# Pairing strands with a universal stress protein

A tryptophan lies midway along a strand near the end of our target, a universal stress protein from a Chloroflexota bacterium. Our 80-residue minibinder is modelled against that strand and also pairs with another.

Target sequence: MLKFKRILVPVSGSPSDRDAVALACNVAKASKGKIYVAYVIEVKRELPLDAEIDKEVGQGERILDEAERFAEEIPCTIETDLLQAREAGPALVDEAIERNVDLIIIGVPYRKRFGEFYWGRVPPYILRNAPCQVWICREAISAG

Starting binder: EERERERRRVKIKRSKNGRPIKIYDNEDLEREREREREPEKMRYYEIPFNGFDVWIFNARGEDLEFFPDAEEGEITLRDQ

Predicted structure:
């Protein structure tokens, strides 16, 4: 039986975030798992790690609030986390370890194979370093 | 002494709206040179799941028994 108890869903404000959240909700329903949705504020070296970056925080809060509203429509309960770190990839892996995550679901705007195509830095880092299974789901439809 | 010496995984501050912000300290991160030496090849299984097209990485063989129609693939991860 497929059982995932603690699922992490990194979000970035991309349309693919919805697909990842929806997939997590479907997977969690079967196992009554918990879903953690996380957004990471990356802090430049010039600033203190705990710098107050109002613009980035506001953006992160909007993204997480939208994920909560979308989950409610399914319906599905999620917990949102706003993270701050020098690099998002390591922070997300650390979050997965801290929460004892057994599945990470990442939404990618394109389906199928990217081969060597550029995903950005975060998905490849997670794939290389995750302590658990990782699912990549494509954006269902980009309605524009 | 700092009891969080071992368990100090995050510090928490709050936004203007009261939302907790977890701060992860990754200063010891070593990030360069070795990335270019070995592009990582990773195998995955492609499945349909509840209307999504999903690539599964790091799955155990036992988990794949739930997806008998999974199609195997491979991708090369490169540092960008």
């Amino acid at each position: 039986m497929l059982k995932f108890k603690r699922i992490l869903v990194p979000v970035s404000g991309s349309p693919s975030d919805r697909d990842a959240v929806a997939l997590a909700c479907n997977v969690a329903k079967a196992s009554k798992g918990k879903i953690y949705v996380a957004y990471v504020i990356e802090v430049k070296r010039e600033l203190p790690l705990d710098a107050e970056i109002d613009k980035e925080v506001g953006q992160g809060e909007r993204i997480l609030d939208e994920a909560e509203r979308f989950a409610e429509e399914i319906p599905c309960t999620i917990e949102t986390d706003l993270l701050q770190a020098r690099e998002a990839g390591p922070a997300l892996v650390d979050e997965a370890i801290e929460r004892n995550v057994d599945l990470i679901i990442i939404g990618v705007p394109y389906r199928k194979r990217f081969g060597e195509f550029y995903w950005g830095r975060v998905p490849p880092y997670i794939l290389r370093n995750a302590p658990c299974q990782v699912w990549i789901c494509r954006e269902a439809i980009s309605a524009g | 002494e700092e009891r969080e010496r071992e368990r100090r995984r995050v510090k928490i501050k709050r936004s203007k709206n009261g939302r907790p912000i977890k701060i992860y300290d990754n200063e010891d991160l070593e990030r360069e040179r070795e990335r270019e030496r070995e592009p990582e090849k990773m195998r995955y299984y492609e499945i349909p799941f509840n209307g999504f097209d999903v690539w599964i990485f790091n799955a155990r063989g036992e988990d794949l028994e739930f997806f008998p129609d999974a199609e195997e693939g491979e991708i090369t991860l490169r540092d960008q």

Every structure and outcome here is computed, and none has been checked by experiment. Each candidate carries substitutions in the binder and faces the incumbent, the best design so far.

## Beside the target's Asp19 and Glu95

We begin with p.Glu1Met, p.Phe52Tyr and p.Leu77Val. Glu1 has no steady partner, Phe52 rests on target Asp19 and Leu23, and Leu77 meets target Pro124, Leu127 and Arg128. Compared with the start, the trio produces tighter predicted binding and becomes the incumbent.

Tyr52 lies against target Asp19, Arg138 and Glu139, Val77 keeps only target Pro124, and Met1 stays free. Binder Gly51 gains a backbone hydrogen bond to target Ala140. Tyrosine may suit these polar neighbours, but its contribution is not isolated.

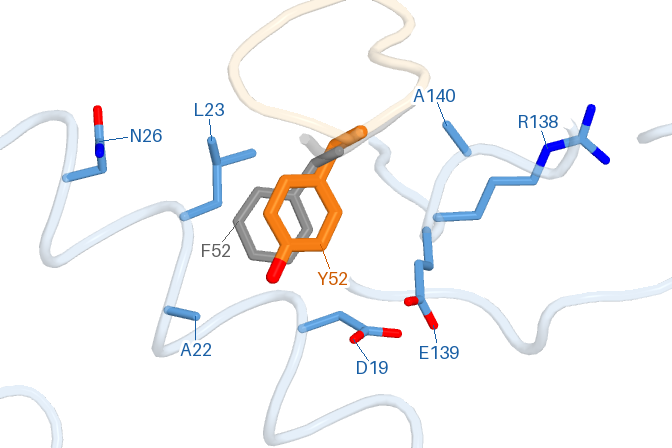
The p.Phe52Tyr site near target Asp19, Arg138 and Glu139, with the old side chain gray, the new one orange and target residues blue. These views use one predicted model apiece and draw its polar contacts as dashes; the text counts only contacts that most of the models share.

Next come p.Asn17Phe, p.Tyr52Arg and p.Val77Glu. Asn17 hydrogen-bonds to target Glu61, and the other two sit as just described. Relative to the incumbent, these make a far poorer predicted binder. Arg52 and Glu77 form salt bridges with target Asp19 and Arg128, but Phe17 cannot keep the hydrogen bond, and contacts with target Ala140 disappear. The new charge pairs apparently cannot cover the losses.

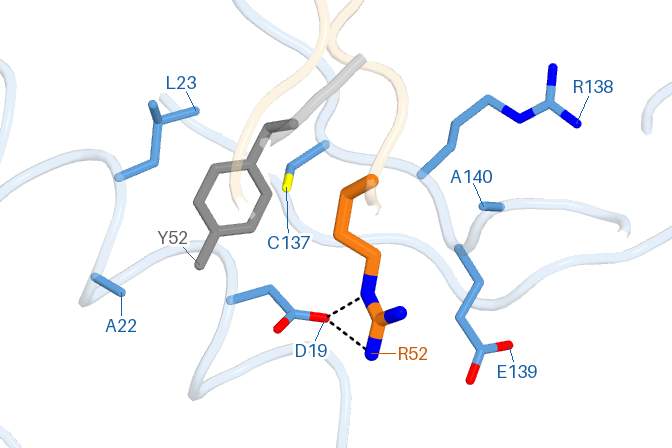
The p.Tyr52Arg site with target Asp19, Cys137 and Arg138.

Now take p.Tyr24Trp, p.Tyr52Trp and p.Ala59Leu. Tyr24 lies on target Leu83, Ala91, Asp94 and Glu95, Tyr52 is beside target Asp19, and Ala59 grazes target Gln133. The modelled interface becomes neither stronger nor weaker. Trp24 keeps tyrosine's contacts, Trp52 spreads toward target Ala22 and Asn26, and Leu59 adds little. Both aromatic sites seem to have room for a larger ring.

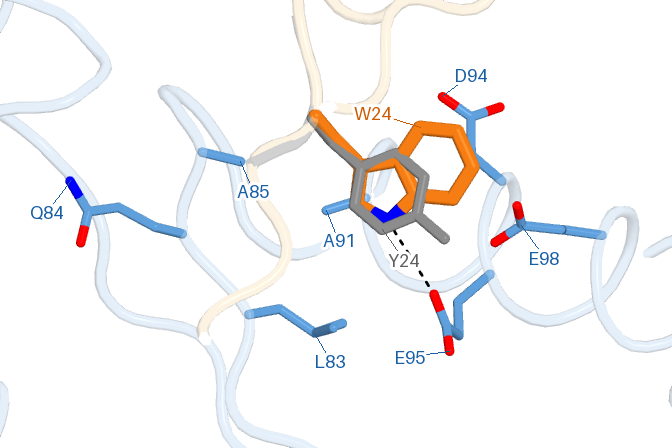
The p.Tyr24Trp site with target Leu83, Ala91, Asp94 and Glu95.

## Along the paired strands

Consider p.Lys11Arg, p.Lys22Val and p.Phe49Arg. Lys11 has no regular contact, Lys22 forms a salt bridge with target Glu95, and Phe49 touches target Leu2 and Leu23. The set produces much looser predicted binding, and the binder shifts position. Arg11 reaches target Asp50, but Val22 loses the bridge and Arg49 leaves the leucines. Putting a charge at a hydrophobic contact is a plausible cause.

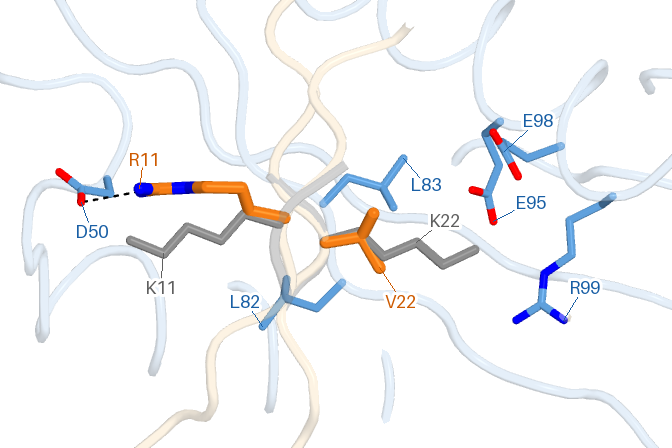
The p.Lys22Val and p.Lys11Arg sites with target Asp50, Leu83 and Glu95.

With p.Asn17Arg, p.Leu29Val and p.Tyr52Phe, we replace residues touching target Glu61, Arg86 and Asp19, respectively. The result is an equivalent binder in the prediction. Arg17 bridges to target Glu61 and Asp65, Val29 meets target Pro90, and Phe52 keeps tyrosine's neighbours. The hydroxyl at 52 may be dispensable, or the changes may cancel.

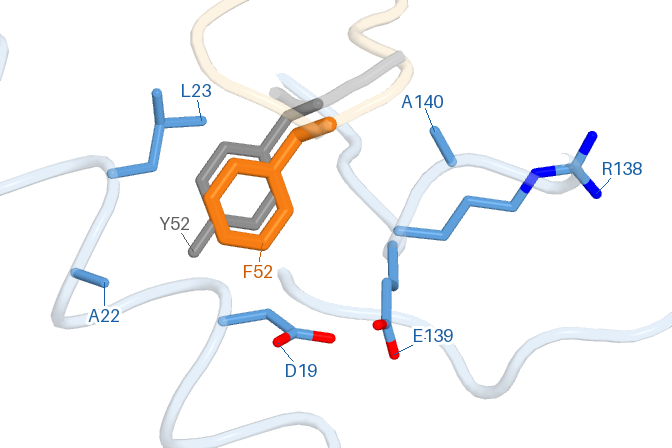
The p.Tyr52Phe site with target Asp19, Arg138 and Glu139.

Our next candidate pairs p.Gly51Tyr with p.Asp53Ile. Gly51 bonds to the backbone of target Ala140, while Asp53 holds target Arg138 through both backbone and charge. The interface is predicted to become far weaker. Tyr51 loses its backbone bond, and Ile53 keeps its own but forfeits the salt bridge. This turn may need glycine's flexibility, aspartate's charge, or both.

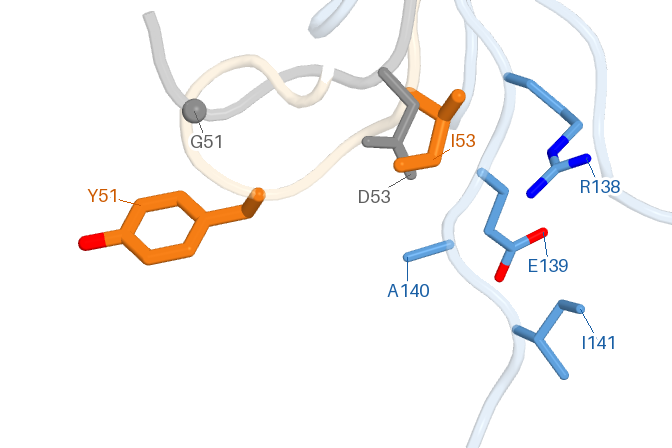
The p.Asp53Ile and p.Gly51Tyr sites with target Arg138 and Ala140.

Then come p.Tyr24Pro and p.Phe49Tyr. Tyr24 pairs its backbone with target Gln84, and Phe49 sits against the target leucines. Predicted binding is much looser, and the binder finds no reliable placement, so we cannot read new contacts. Proline lacks an amide hydrogen and could disrupt strand pairing, though the added hydroxyl at 49 may also matter.

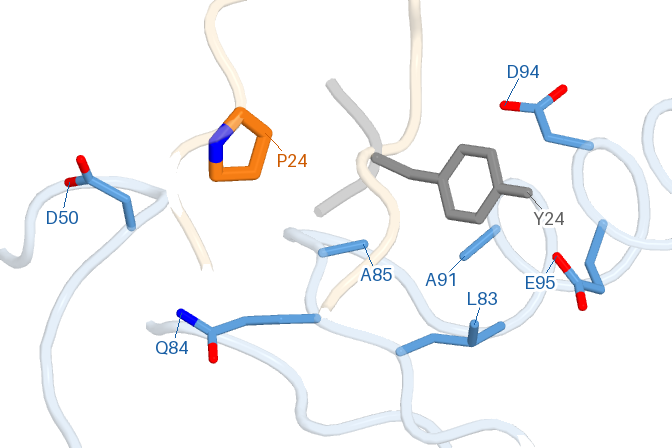
The p.Tyr24Pro variant laid onto the incumbent's pose, near target Leu83, Gln84 and Glu95.

## The binder's loops

We turn to p.Asn17Arg with p.Asn58Lys. The asparagines hydrogen-bond to target Glu61 and the backbone of target Cys132, respectively. This pair makes a better predicted binder and becomes the incumbent.

Arg17 again bridges to target Glu61 and Asp65, while Lys58 reaches the backbone of target Leu127 and Ala130. Binder Asp28 and Glu34 gain salt bridges to target Arg45 and Arg128. Lysine's amine plausibly suits the carbonyls exposed where the target helix ends. Arg17 brought no net gain earlier, which points toward Lys58, although the accompanying substitutions differed.

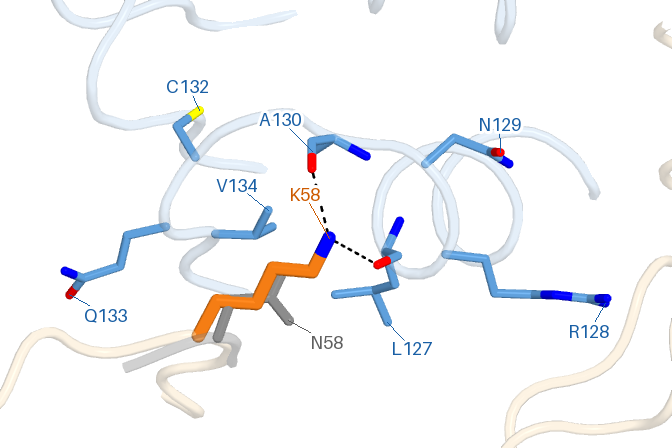
The p.Asn58Lys site with target Leu127, Ala130 and Cys132.

Now we try p.Ile23Val, p.Asn26His and p.Phe66Gln. Ile23 touches target Leu49 and Asp50, Asn26 meets target Glu87 and Pro90, and Phe66 covers target Met1 and Leu2. The predicted interface stays about as strong. Val23 retains its partners, His26 bonds to target Asp94, and Gln66 adds hydrogen bonds to the target's opening backbone. These look like even trades.

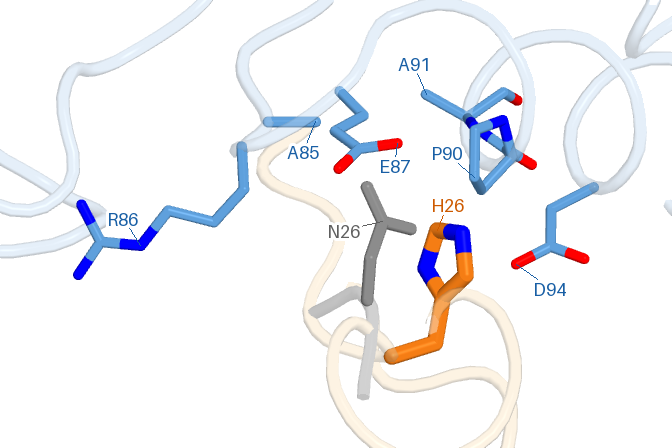
The p.Asn26His site with target Glu87, Pro90 and Asp94.

Next are p.Tyr24Arg, p.Glu40Asn and p.Lys58Gln. Tyr24 sits in its patch by target Leu83, Glu40 brushes target Arg128, and Lys58 holds the helix end. Together they produce looser predicted binding. Arg24 bridges to target Asp94, Glu95 and Glu98 but leaves Leu83. Asn40 bonds to target Arg128, and Gln58 loses target Leu127. Either the missing ring or the missing amine could be responsible.

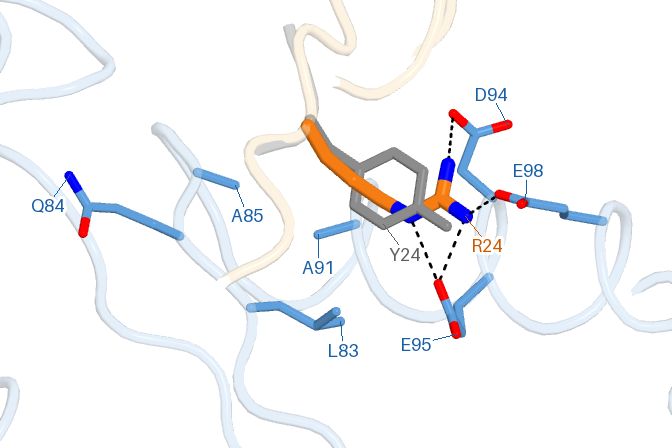
The p.Tyr24Arg site with target Leu83, Asp94, Glu95 and Glu98.

Another candidate combines p.Tyr24Arg with p.Leu29Ile and p.Phe66Gln. Tyr24 and Phe66 start as before, and Leu29 now has no steady partner. We get an equivalent predicted binder. Arg24 bridges to target Glu95 and Glu98, Ile29 stays free, and Gln66 again bonds to the target backbone. Arginine therefore seems tolerable at 24 in some company.

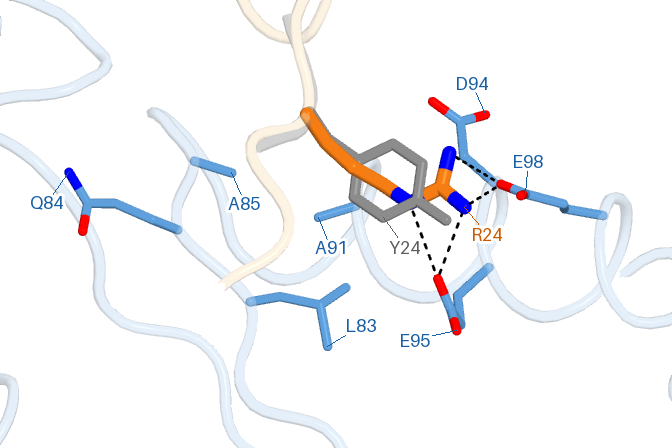
The p.Tyr24Arg site with target Ala91, Glu95 and Glu98.

## Around the target's Arg128 and Arg138

Consider p.Lys16Ala, p.Glu40Asp and p.Asp53Ser. Lys16 and Asp53 form salt bridges with target Asp54 and Arg138, while Glu40 only skims target Arg128. The modelled interface becomes much weaker. Asp40 gains a bridge to that arginine, but Ala16 loses contact and Ser53 keeps only its backbone bond. Both replacements of Asp53 accompany large declines, suggesting that its charge matters, though neither stands alone.

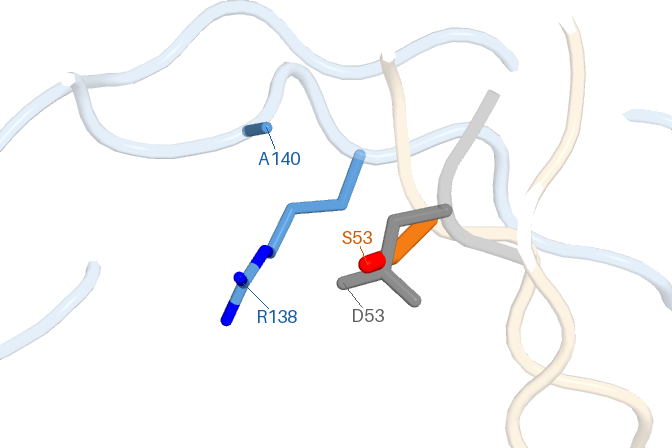
The p.Asp53Ser site with target Arg138 and Ala140.

Now take p.Glu38Gly and p.Met42Lys. Glu38 bonds through its backbone to target Arg128, and Met42 rests on target Leu127. The pair produces looser predicted binding. Gly38 preserves the bond. Lys42 trades packing for a hydrogen bond to the leucine's backbone, while binder Lys58 loses its bonds to target Leu127 and Ala130. The two lysines may compete for one site.

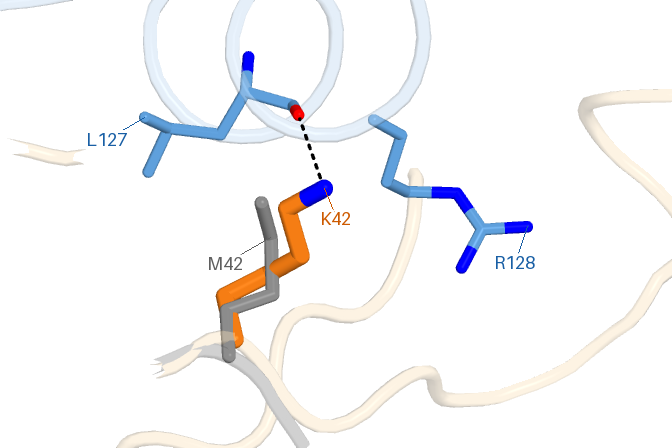
The p.Met42Lys site with target Leu127 and Arg128.

With p.Glu40Phe and p.Glu46Leu, we replace one glutamate at the fringe of target Arg128 and another with no steady contact. The binder is predicted to be about equivalent. Leu46 stays free, and Phe40 settles against target Leu127 and Arg128. Binder Asp28 and Glu34 lose their salt bridges, perhaps offsetting that packing.

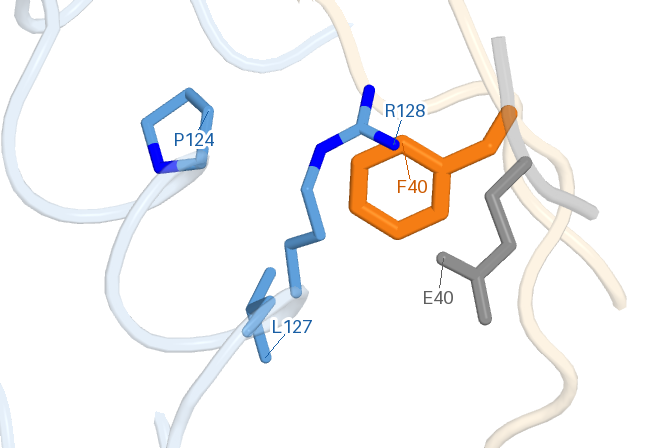
The p.Glu40Phe site with target Pro124, Leu127 and Arg128.

## Flanking the target's Gln84

Here p.Tyr24Arg joins p.Asn26His, replacing the ring on target Leu83 and the amide bonded to target Glu87's backbone. The predicted interface becomes weaker. Arg24 bridges to target Glu95 and Glu98 and His26 bonds to target Asp94, but both of those old contacts go. Each substitution was tolerated alongside p.Phe66Gln, and the contacts do not settle why this pairing differs.

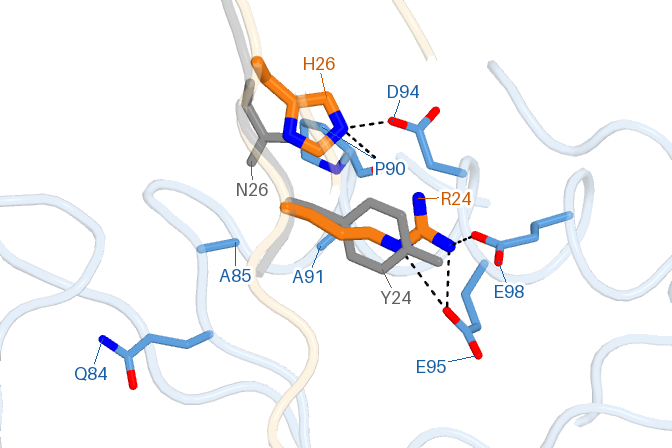
The p.Tyr24Arg and p.Asn26His sites with target Pro90, Asp94 and Glu95.

Take p.Lys13Ser, p.Ile21Tyr and p.Ile23Asn. Lys13 bonds to target Gln84 and the backbone of target Asp50 and Ala51. Ile21 touches target Val57 and Leu82, and Ile23 covers target Leu49. The trio produces far looser predicted binding. Ser13 loses contact, while Tyr21 and Asn23 bond to target Gln84 and abandon Val57 and Leu49. The new polar bonds probably cannot replace the hydrophobic packing and lysine's reach.

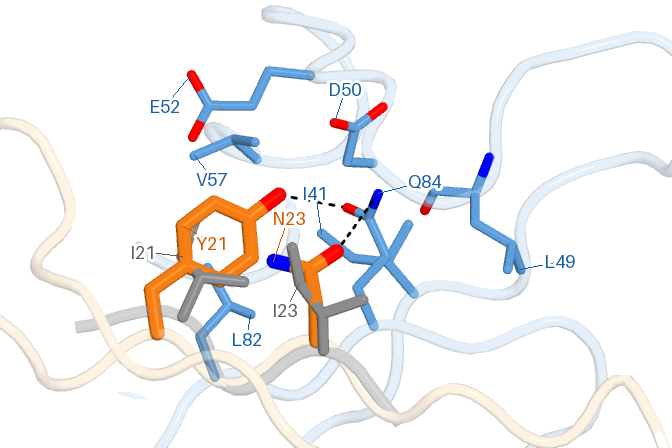
The p.Ile21Tyr and p.Ile23Asn sites with target Leu49, Val57, Leu82 and Gln84.

## What this target wants

The best design overall carries p.Glu1Met, p.Asn17Arg, p.Phe52Tyr, p.Asn58Lys and p.Leu77Val. Its interface is predicted confidently and improves on the start.

Best binder: MERERERRRVKIKRSKRGRPIKIYDNEDLEREREREREPEKMRYYEIPFNGYDVWIFKARGEDLEFFPDAEEGEITVRDQ

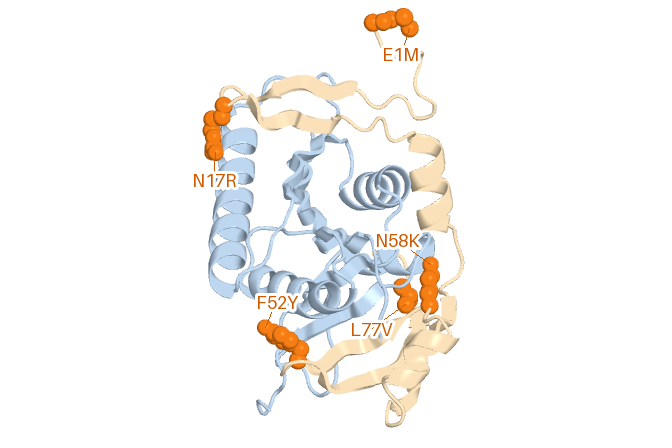
The whole final complex, with the target pale blue, the binder pale orange and side chains that differ from the start as orange spheres.

The predictions favor keeping both strand pairings: binder 22 and 24 with target Leu82 and Gln84, and binder 53, 55 and 57 with target Arg138, Ile136 and Val134. Around these, they favor aliphatic side chains at binder 21 and 23, methionine at 42, aromatic rings at 24 and 52, and Phe49, which lies against the tryptophan we began with, target Trp135.

They also favor lysine at binder 58 for the helix end, aspartate at 53 for target Arg138, glycine at 51, and basic residues at 13, 16, 17 and 22 facing target carbonyls and acids. They disfavor proline at 24 and trading hydrophobic packing for polar contacts at 21, 23, 42 and 49. Because substitutions come in groups, these preferences remain inferences, but an added salt bridge repeatedly fails to guarantee tighter predicted binding.